Engineer: The target is a bacterial DUF2190 family protein: MAAATGNRAKLLKPSDKVSYPVAASTNIFKDTMVSTNAAGDAVPTGISAANLFQGFAESRHDNSAGVAGAMRCPVLKEGTCTVIYGPGSPTKALNGKKAYALDDQTVTDTVTTNAPYVGEFVYDDDPDVGPRGLIRIRINKAVN

The starting minibinder is: SSAEERRQRFEEAQQRFQQMLQRMREAGAPEMSPEEEAISAEFRQAFLAAGPEEFAPQYQRLSQELQEIQYRNRQQ

Structure prediction before any mutation:
């Protein structure tokens, strides 16, 4: 193992997505949060002691009838995503607070046992978000 | 309230939620009504109060079922 002693080739590419094999008998819905199980396969985000939050699915990947890895799901690793806030209504006081997932579309600001940390709240005055009980979260790709 | 009372409330909320899912399948509407949103919010609140670690599999299964119903209804 050695430190670099000169420039390396231009192999860097921007990457805001990582592709994961989808677990057997698993349906990943559009615009939902995705975790990986112990085998490293994509599953819907939810309360779990073992699964690891990975990011956000921008399209549906329905592996309901397939074996593990029969398809792969691109997962967005950074950006802002709109999710359901609950219970209660979101307010601007949430800005910057940690978001924890209750299921693949719902987050809370309350620390809940085995609810994964998925990002930070971004509250704004968007009429399509706050009044509908929704909120944006900024996904933290570097940590999860 | 006691752990038993919170579990009873969860079971009642789950039953109302399941009845809602059945009505949604039959009605075929792509979007939830305010009543359906209220039933869903009550289910989430009861889930959290009853002990989410214990009931997470039941909650996740029904949450996924709701999403599947909505997906199918929107394909109409």
């Amino acid at each position: 193992m050695a430190a670099a002693t000169g420039n390396r080739a231009k192999l860097l590419k921007p990457s805001d997505k990582v592709s994961y094999p989808v677990a057997a008998s698993t349906n990943i819905f559009k615009d939902t949060m995705v975790s990986t199980n112990a085998a490293g396969d994509a599953v819907p985000t939810g309360i779990s002691a073992a699964n690891l939050f990975q990011g956000f699915a921008e399209s549906r990947h329905d592996n309901s009838a397939g074996v593990a890895g029969a398809m792969r799901c691109p997962v967005l690793k950074e950006g802002t995503c709109t999710v359901i806030y609950g219970p209660g209504s979101p307010t601007k006081a949430l800005n910057g607070k940690k978001a924890y997932a209750l299921d693949d579309q719902t987050v809370t600001d309350t620390v809940t046992t085995n609810a994964p940390y998925v990002g930070e709240f971004v509250y704004d005055d968007d009429p399509d978000v706050g009044p509908r009980g929704l909120i944006r979260i900024r996904i933290n790709k570097a940590v999860n | 309230s006691s752990a038993e009372e919170r579990r009873q409330r969860f079971e009642e909320a789950q039953q109302r939620f399941q009845q809602m899912l059945q009505r949604m399948r039959e009605a075929g509407a792509p979007e939830m009504s305010p009543e359906e949103e209220a039933i869903s919010a009550e289910f989430r609140q009861a889930f959290l109060a009853a002990g989410p670690e214990e009931f997470a599999p039941q909650y996740q299964r029904l949450s996924q079922e709701l999403q599947e119903i909505q997906y199918r209804n929107r394909q109409q």

Analyst: All structures and outcomes here are computed predictions about the interface, not measurements.

Engineer: The first round is Ser63→Met + Gln67→Lys. Ser63 hydrogen-bonds to target Asp103, while Gln67 hydrogen-bonds to target Asp104 and rests against Phe29 and Gln105.

Analyst: The pair is predicted to boost binding greatly and becomes the working design. Met63 lies against Asp103 without the hydrogen bond, and Lys67 keeps its neighbors and forms a salt bridge with Asp104. A positive charge probably suits this acidic loop, though either mutation could be responsible.

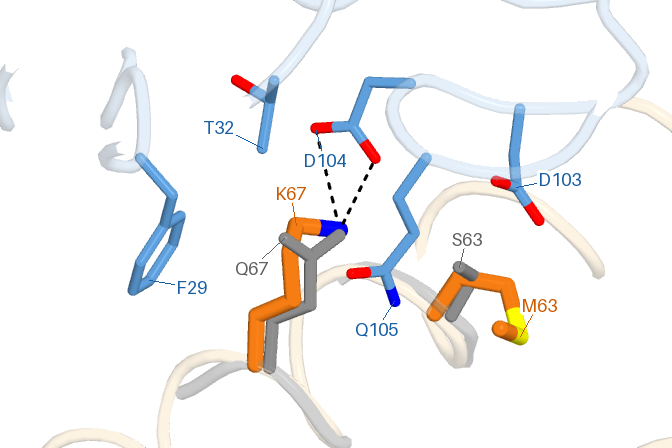
Ser63→Met + Gln67→Lys near target Phe29, Asp103, Asp104 and Gln105, with old side chains gray, new ones orange and target residues blue. These views use one predicted model apiece and draw its polar contacts as dashes; a bond that most other predictions lack is treated as absent in the text.

Engineer: What about Tyr59→Val + Glu68→Ile? Tyr59 hydrogen-bonds to target Asp103; Glu68 hydrogen-bonds to target Asn27 and touches Phe29.

Analyst: Predicted binding is sharply reduced, with no reliable placement of the binder. Neither replacement side chain can hydrogen-bond, which may be the cost.

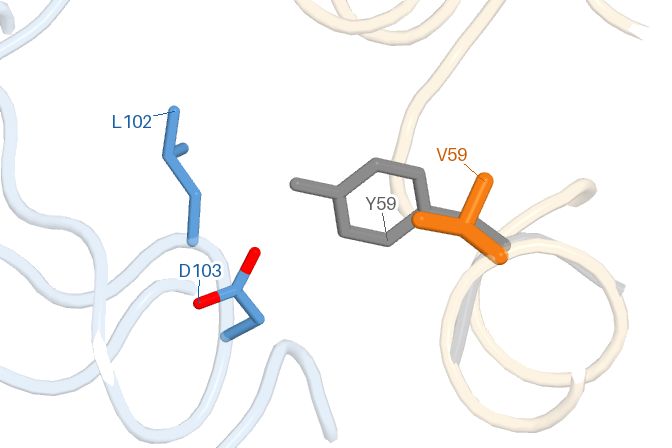
Tyr59→Val, overlaid on the earlier pose, beside target Leu102 and Asp103.

Engineer: Next is Gln60→Gly + Tyr71→His. Binder Gln60 hydrogen-bonds to the backbone of target Ile47. Tyr71 lies against target Phe29 and Arg60, hydrogen-bonding to the latter.

Analyst: These are predicted to diminish binding severely, and the pose is uncertain. Glycine removes a side chain and tends to loosen helices, while histidine has less reach than tyrosine; both could matter.

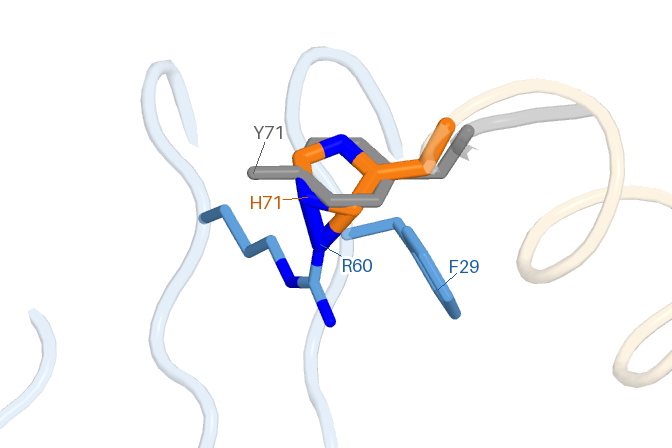
Tyr71→His near target Phe29 and Arg60.

Engineer: And Gln64→Arg + Arg72→Glu? Gln64 touches target Phe29 and hydrogen-bonds to the Asn27 backbone. Arg72 has no lasting target contact.

Analyst: Predicted binding is improved, so both join the working design. Arg64 keeps those contacts, reaches target Pro44 and forms a salt bridge with Asp104, while Glu72 stays off the target. Nearby, binder Phe47 shifts from target Ile47 to Leu102. Arginine's length and charge are the likelier explanation, though it is not tested alone.

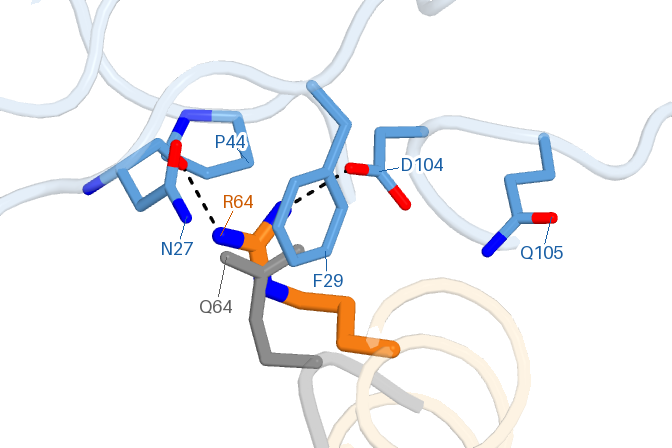
Gln64→Arg among target Asn27, Phe29, Pro44 and Asp104.

Engineer: How about Phe47→Met + Pro52→Ser? Binder Phe47 sits against target Leu102, and Pro52 against target Thr112.

Analyst: Predicted binding drops steeply. Met47 only grazes target Ile47, and Ser52 makes no consistent contact. Losing both rings probably thins the nonpolar packing.

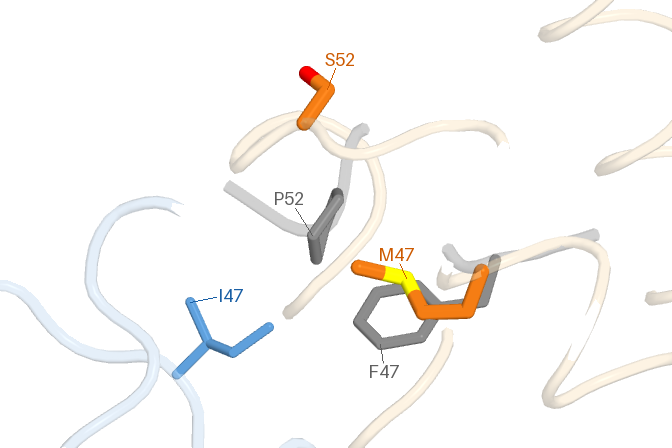
Phe47→Met + Pro52→Ser near target Ile47, with the old binder overlaid on the new pose.

Engineer: Then Leu48→Pro + Met63→Arg. Leu48 covers target Gly86, Pro87 and Leu102; Met63 has a backbone hydrogen bond with target Gln105.

Analyst: The combination is predicted to diminish binding greatly, and no convincing pose emerges. Proline may distort the binder's second helix, which would mask whatever arginine does.

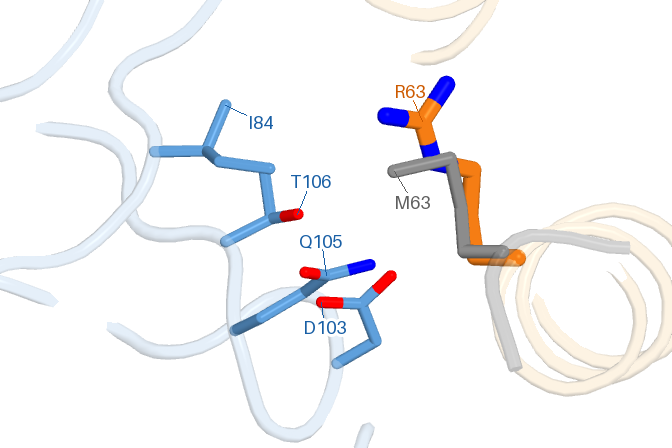
Met63→Arg near target Asp103, Gln105 and Thr106.

Engineer: What of Leu48→Ala + Glu53→Asp? Leu48 covers that same patch, and Glu53 touches target Thr112 and Thr113, hydrogen-bonding to the latter's backbone.

Analyst: Predicted binding is much reduced, without a dependable pose. Both side chains shrink and may no longer reach their partners.

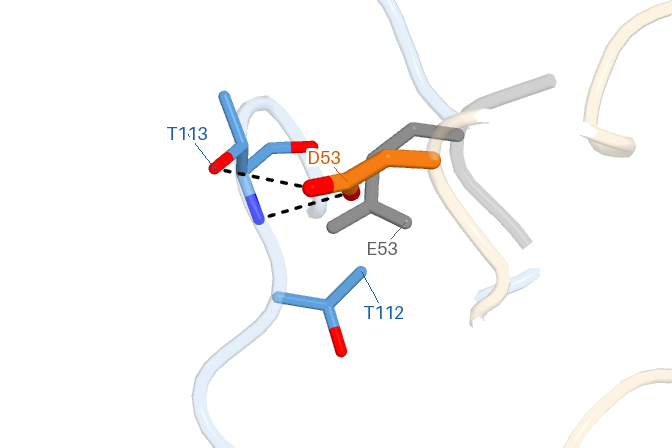
Glu53→Asp beside target Thr112 and Thr113.

Engineer: Consider Glu53→Ala + Lys67→Arg. Glu53 holds those two threonines, and Lys67 now lies along target Phe29, Thr32 and Gln105.

Analyst: There is a large fall in predicted binding. Ala53 just brushes Thr113 and loses the hydrogen bond. Arg67 gains one to Gln105 but leaves Thr32. Glutamate's reach again seems useful, although arginine may share the blame.

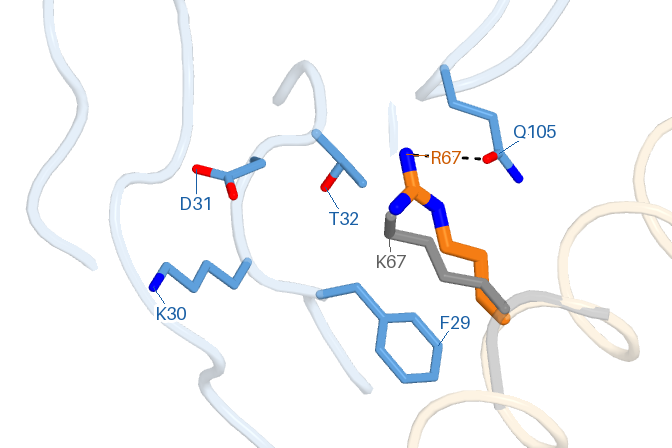
Lys67→Arg near target Phe29, Thr32 and Gln105.

Engineer: Now Phe47→Trp + Leu48→Asp. Both original residues touch target Leu102, and Leu48 also meets Gly86 and Pro87.

Analyst: Predicted binding is far weaker, and the binder finds no clear position. Aspartate puts a charge against a nonpolar patch, which is probably costly, and tryptophan may crowd it.

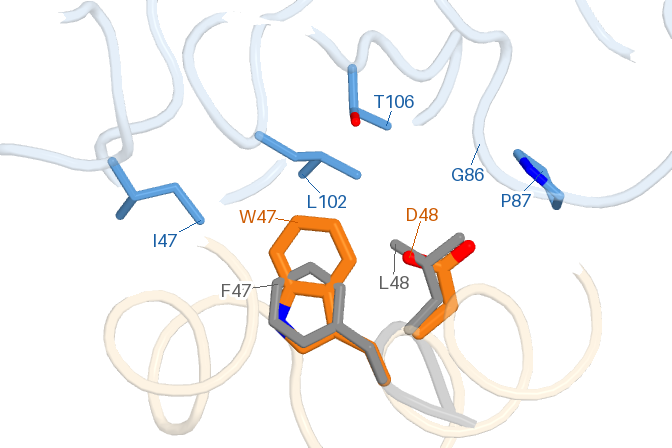
Phe47→Trp + Leu48→Asp, overlaid on the earlier pose, near target Gly86, Pro87 and Leu102.

Engineer: What happens with Phe47→Ile + Ala56→Asp? Binder Phe47 contacts target Leu102, while Ala56 nestles against target Ile47.

Analyst: They are predicted to diminish binding heavily, leaving no trustworthy pose. Isoleucine may fit less well than the phenyl ring, and aspartate brings charge to another greasy contact.

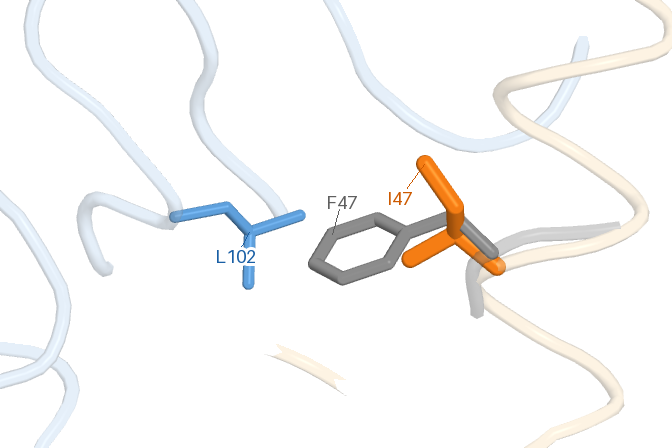
Phe47→Ile, overlaid on the earlier pose, beside target Leu102.

Engineer: Take Arg44→Ile + Tyr59→Lys. Binder Arg44 leans on target Ile84. Tyr59 lies against target Asp103 and Thr106, hydrogen-bonding to the threonine.

Analyst: Predicted binding is greatly reduced, with the placement unresolved. Lysine could in principle pair with Asp103, but the tyrosine ring or the long arginine may be worth more.

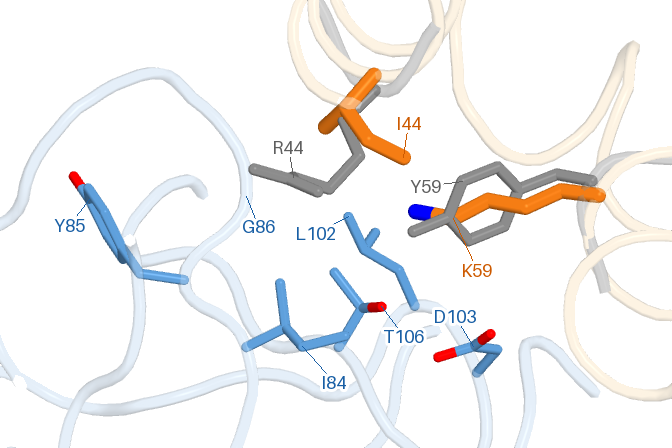
Arg44→Ile + Tyr59→Lys, overlaid on the earlier pose, near target Ile84, Asp103 and Thr106.

Engineer: And Arg44→Gln + Tyr71→Gln? Binder Arg44 touches target Ile84, and Tyr71 rests on target Arg60.

Analyst: Predicted binding declines sharply. Gln44 moves to target Pro87, while Gln71 meets target Phe29 and hydrogen-bonds to the Lys30 backbone. Binder Phe47 also slips off Leu102. The new contacts apparently fail to replace the old ones.

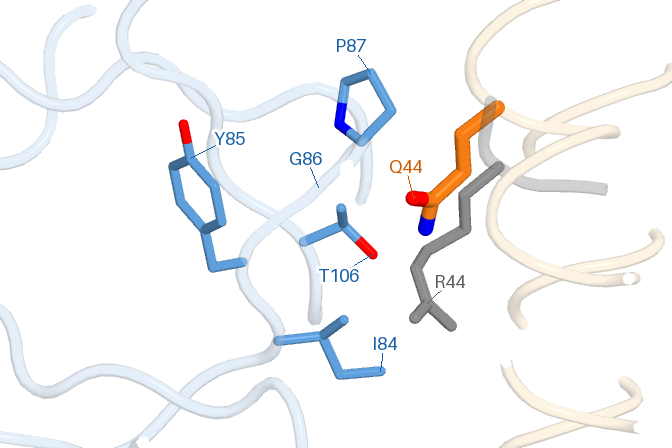
Arg44→Gln near target Ile84, Pro87 and Thr106.

Engineer: Next comes Leu48→Tyr + Gln58→Glu. Leu48 sits over target Gly86, Pro87 and Leu102; Gln58 makes no regular contact.

Analyst: This pair is predicted to boost binding and is carried into the working design. Tyr48 retains leucine's contacts and adds hydrogen bonds to target Thr108 and Thr110, while Glu58 stays clear. The ring probably covers the nonpolar patch as its hydroxyl reaches the polar rim, though a contribution from Glu58 is possible.

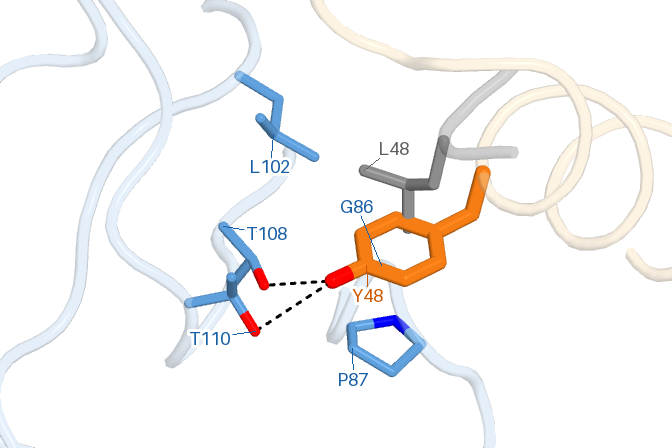
Leu48→Tyr among target Gly86, Pro87, Leu102, Thr108 and Thr110.

Engineer: What about Arg44→Glu + Pro52→Arg? Binder Arg44 still meets target Ile84, and Pro52 now touches target Leu102.

Analyst: Predicted binding is reduced by a wide margin, and no pose is credible. One mutation reverses a charge and the other puts a bulky cation at a compact nonpolar contact; either might disrupt the fit.

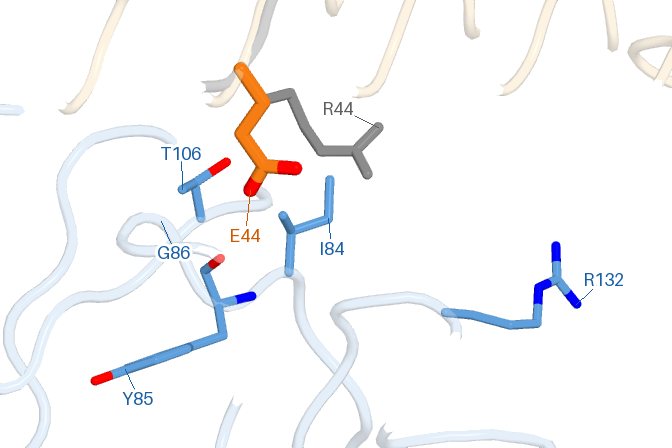
Arg44→Glu, overlaid on the earlier pose, near target Ile84, Thr106 and Arg132.

Engineer: Then Tyr48→Leu + Arg64→Gln, restoring two starting residues. Tyr48 spans the target's Pro87 patch and Thr108 and Thr110; Arg64 contacts target Asn27, Phe29, Pro44 and Asp104.

Analyst: Reverting is predicted to diminish binding. Leu48 touches only Pro87, and Gln64 keeps Asn27 and Phe29 but loses Pro44 and the salt bridge. That supports the value of tyrosine and arginine without separating them.

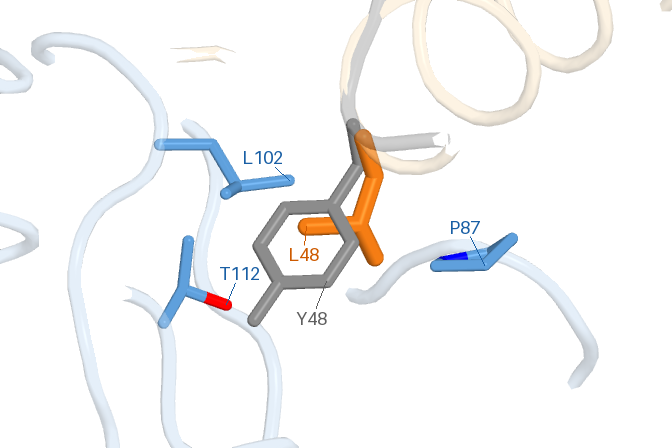
Tyr48→Leu near target Pro87, Leu102 and Thr112, with the old binder overlaid on the new pose.

Engineer: And Ala49→Thr + Arg64→Gln? Ala49 has no stable target contact, while Arg64 has its salt bridge to target Asp104.

Analyst: Predicted binding is greatly reduced. Thr49 stays off the target, Gln64 lacks the salt bridge, and Tyr48 loses its hydrogen bond to target Thr108. The missing charge probably matters, but the contacts don't explain why this loss exceeds the previous one.

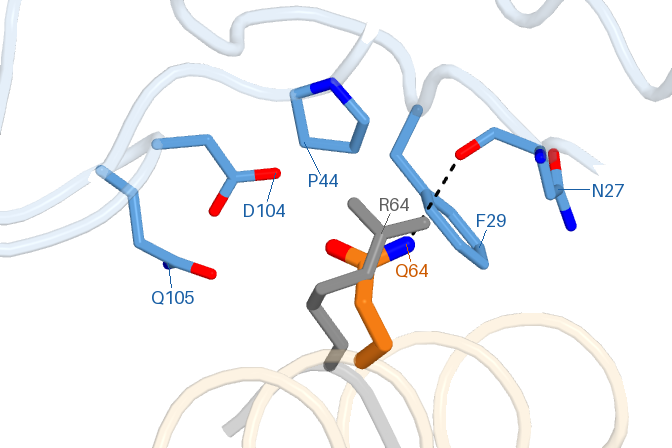
Arg64→Gln among target Asn27, Phe29, Pro44 and Asp104.

Engineer: How about Tyr48→Trp + Lys67→Met? Tyr48 hydrogen-bonds to target Thr108 and Thr110, and Lys67 runs along target Phe29, Thr32 and Gln105.

Analyst: These are predicted to diminish binding drastically, with no settled pose. Tryptophan is bulkier and lacks the hydroxyl, and methionine removes a positive charge near the acidic loop, so either could be at fault.

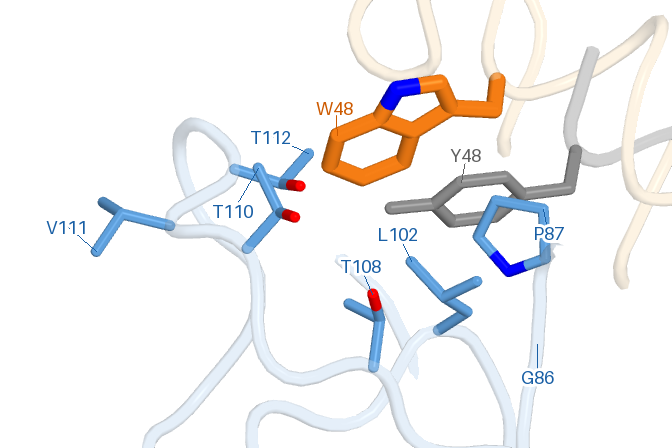
Tyr48→Trp near target Pro87, Leu102, Thr108 and Thr110.

Engineer: Which design comes out best overall?

Analyst: The one carrying Leu48→Tyr + Gln58→Glu + Ser63→Met + Gln64→Arg + Gln67→Lys + Arg72→Glu. Its predicted binding is far better than the start's, and its interface is modelled with confidence. Its sequence is: SSAEERRQRFEEAQQRFQQMLQRMREAGAPEMSPEEEAISAEFRQAFYAAGPEEFAPEYQRLMRELKEIQYENRQQ

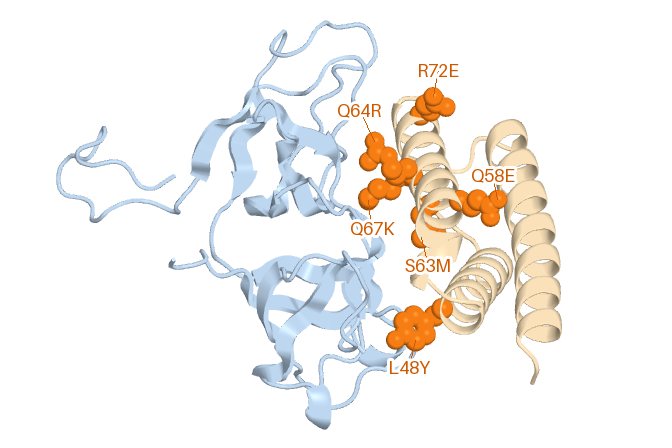
The final complex, with the target pale blue, the binder pale orange and side chains that differ from the start as orange spheres.

Engineer: So what does this target want from a binder?

Analyst: The predictions favor nonpolar packing bordered by well-placed polar groups, with the caveat that every mutation came paired. Binder Phe47, Tyr48 and Pro52 gather on target Leu102, with Tyr48 also covering Gly86 and Pro87 and hydrogen-bonding to Thr108 and Thr110. Small binder Ala56 suits target Ile47, and long binder Arg44 suits target Ile84.

Around the target's Asp103 to Thr106 stretch and Phe29, they favor binder Tyr59, Gln60 and Met63, plus positive Arg64 and Lys67. At the edges, binder Glu53 reaches target Thr113, Glu68 and Tyr71 meet target Arg60, and Glu37, never mutated, pairs with target Arg132.

They disfavor charges on the nonpolar contacts, proline at binder position 48, shorter side chains at 44 and 53, replacing the aromatic rings at 47, 59 and 71, and giving up the positive charge at 64 or 67.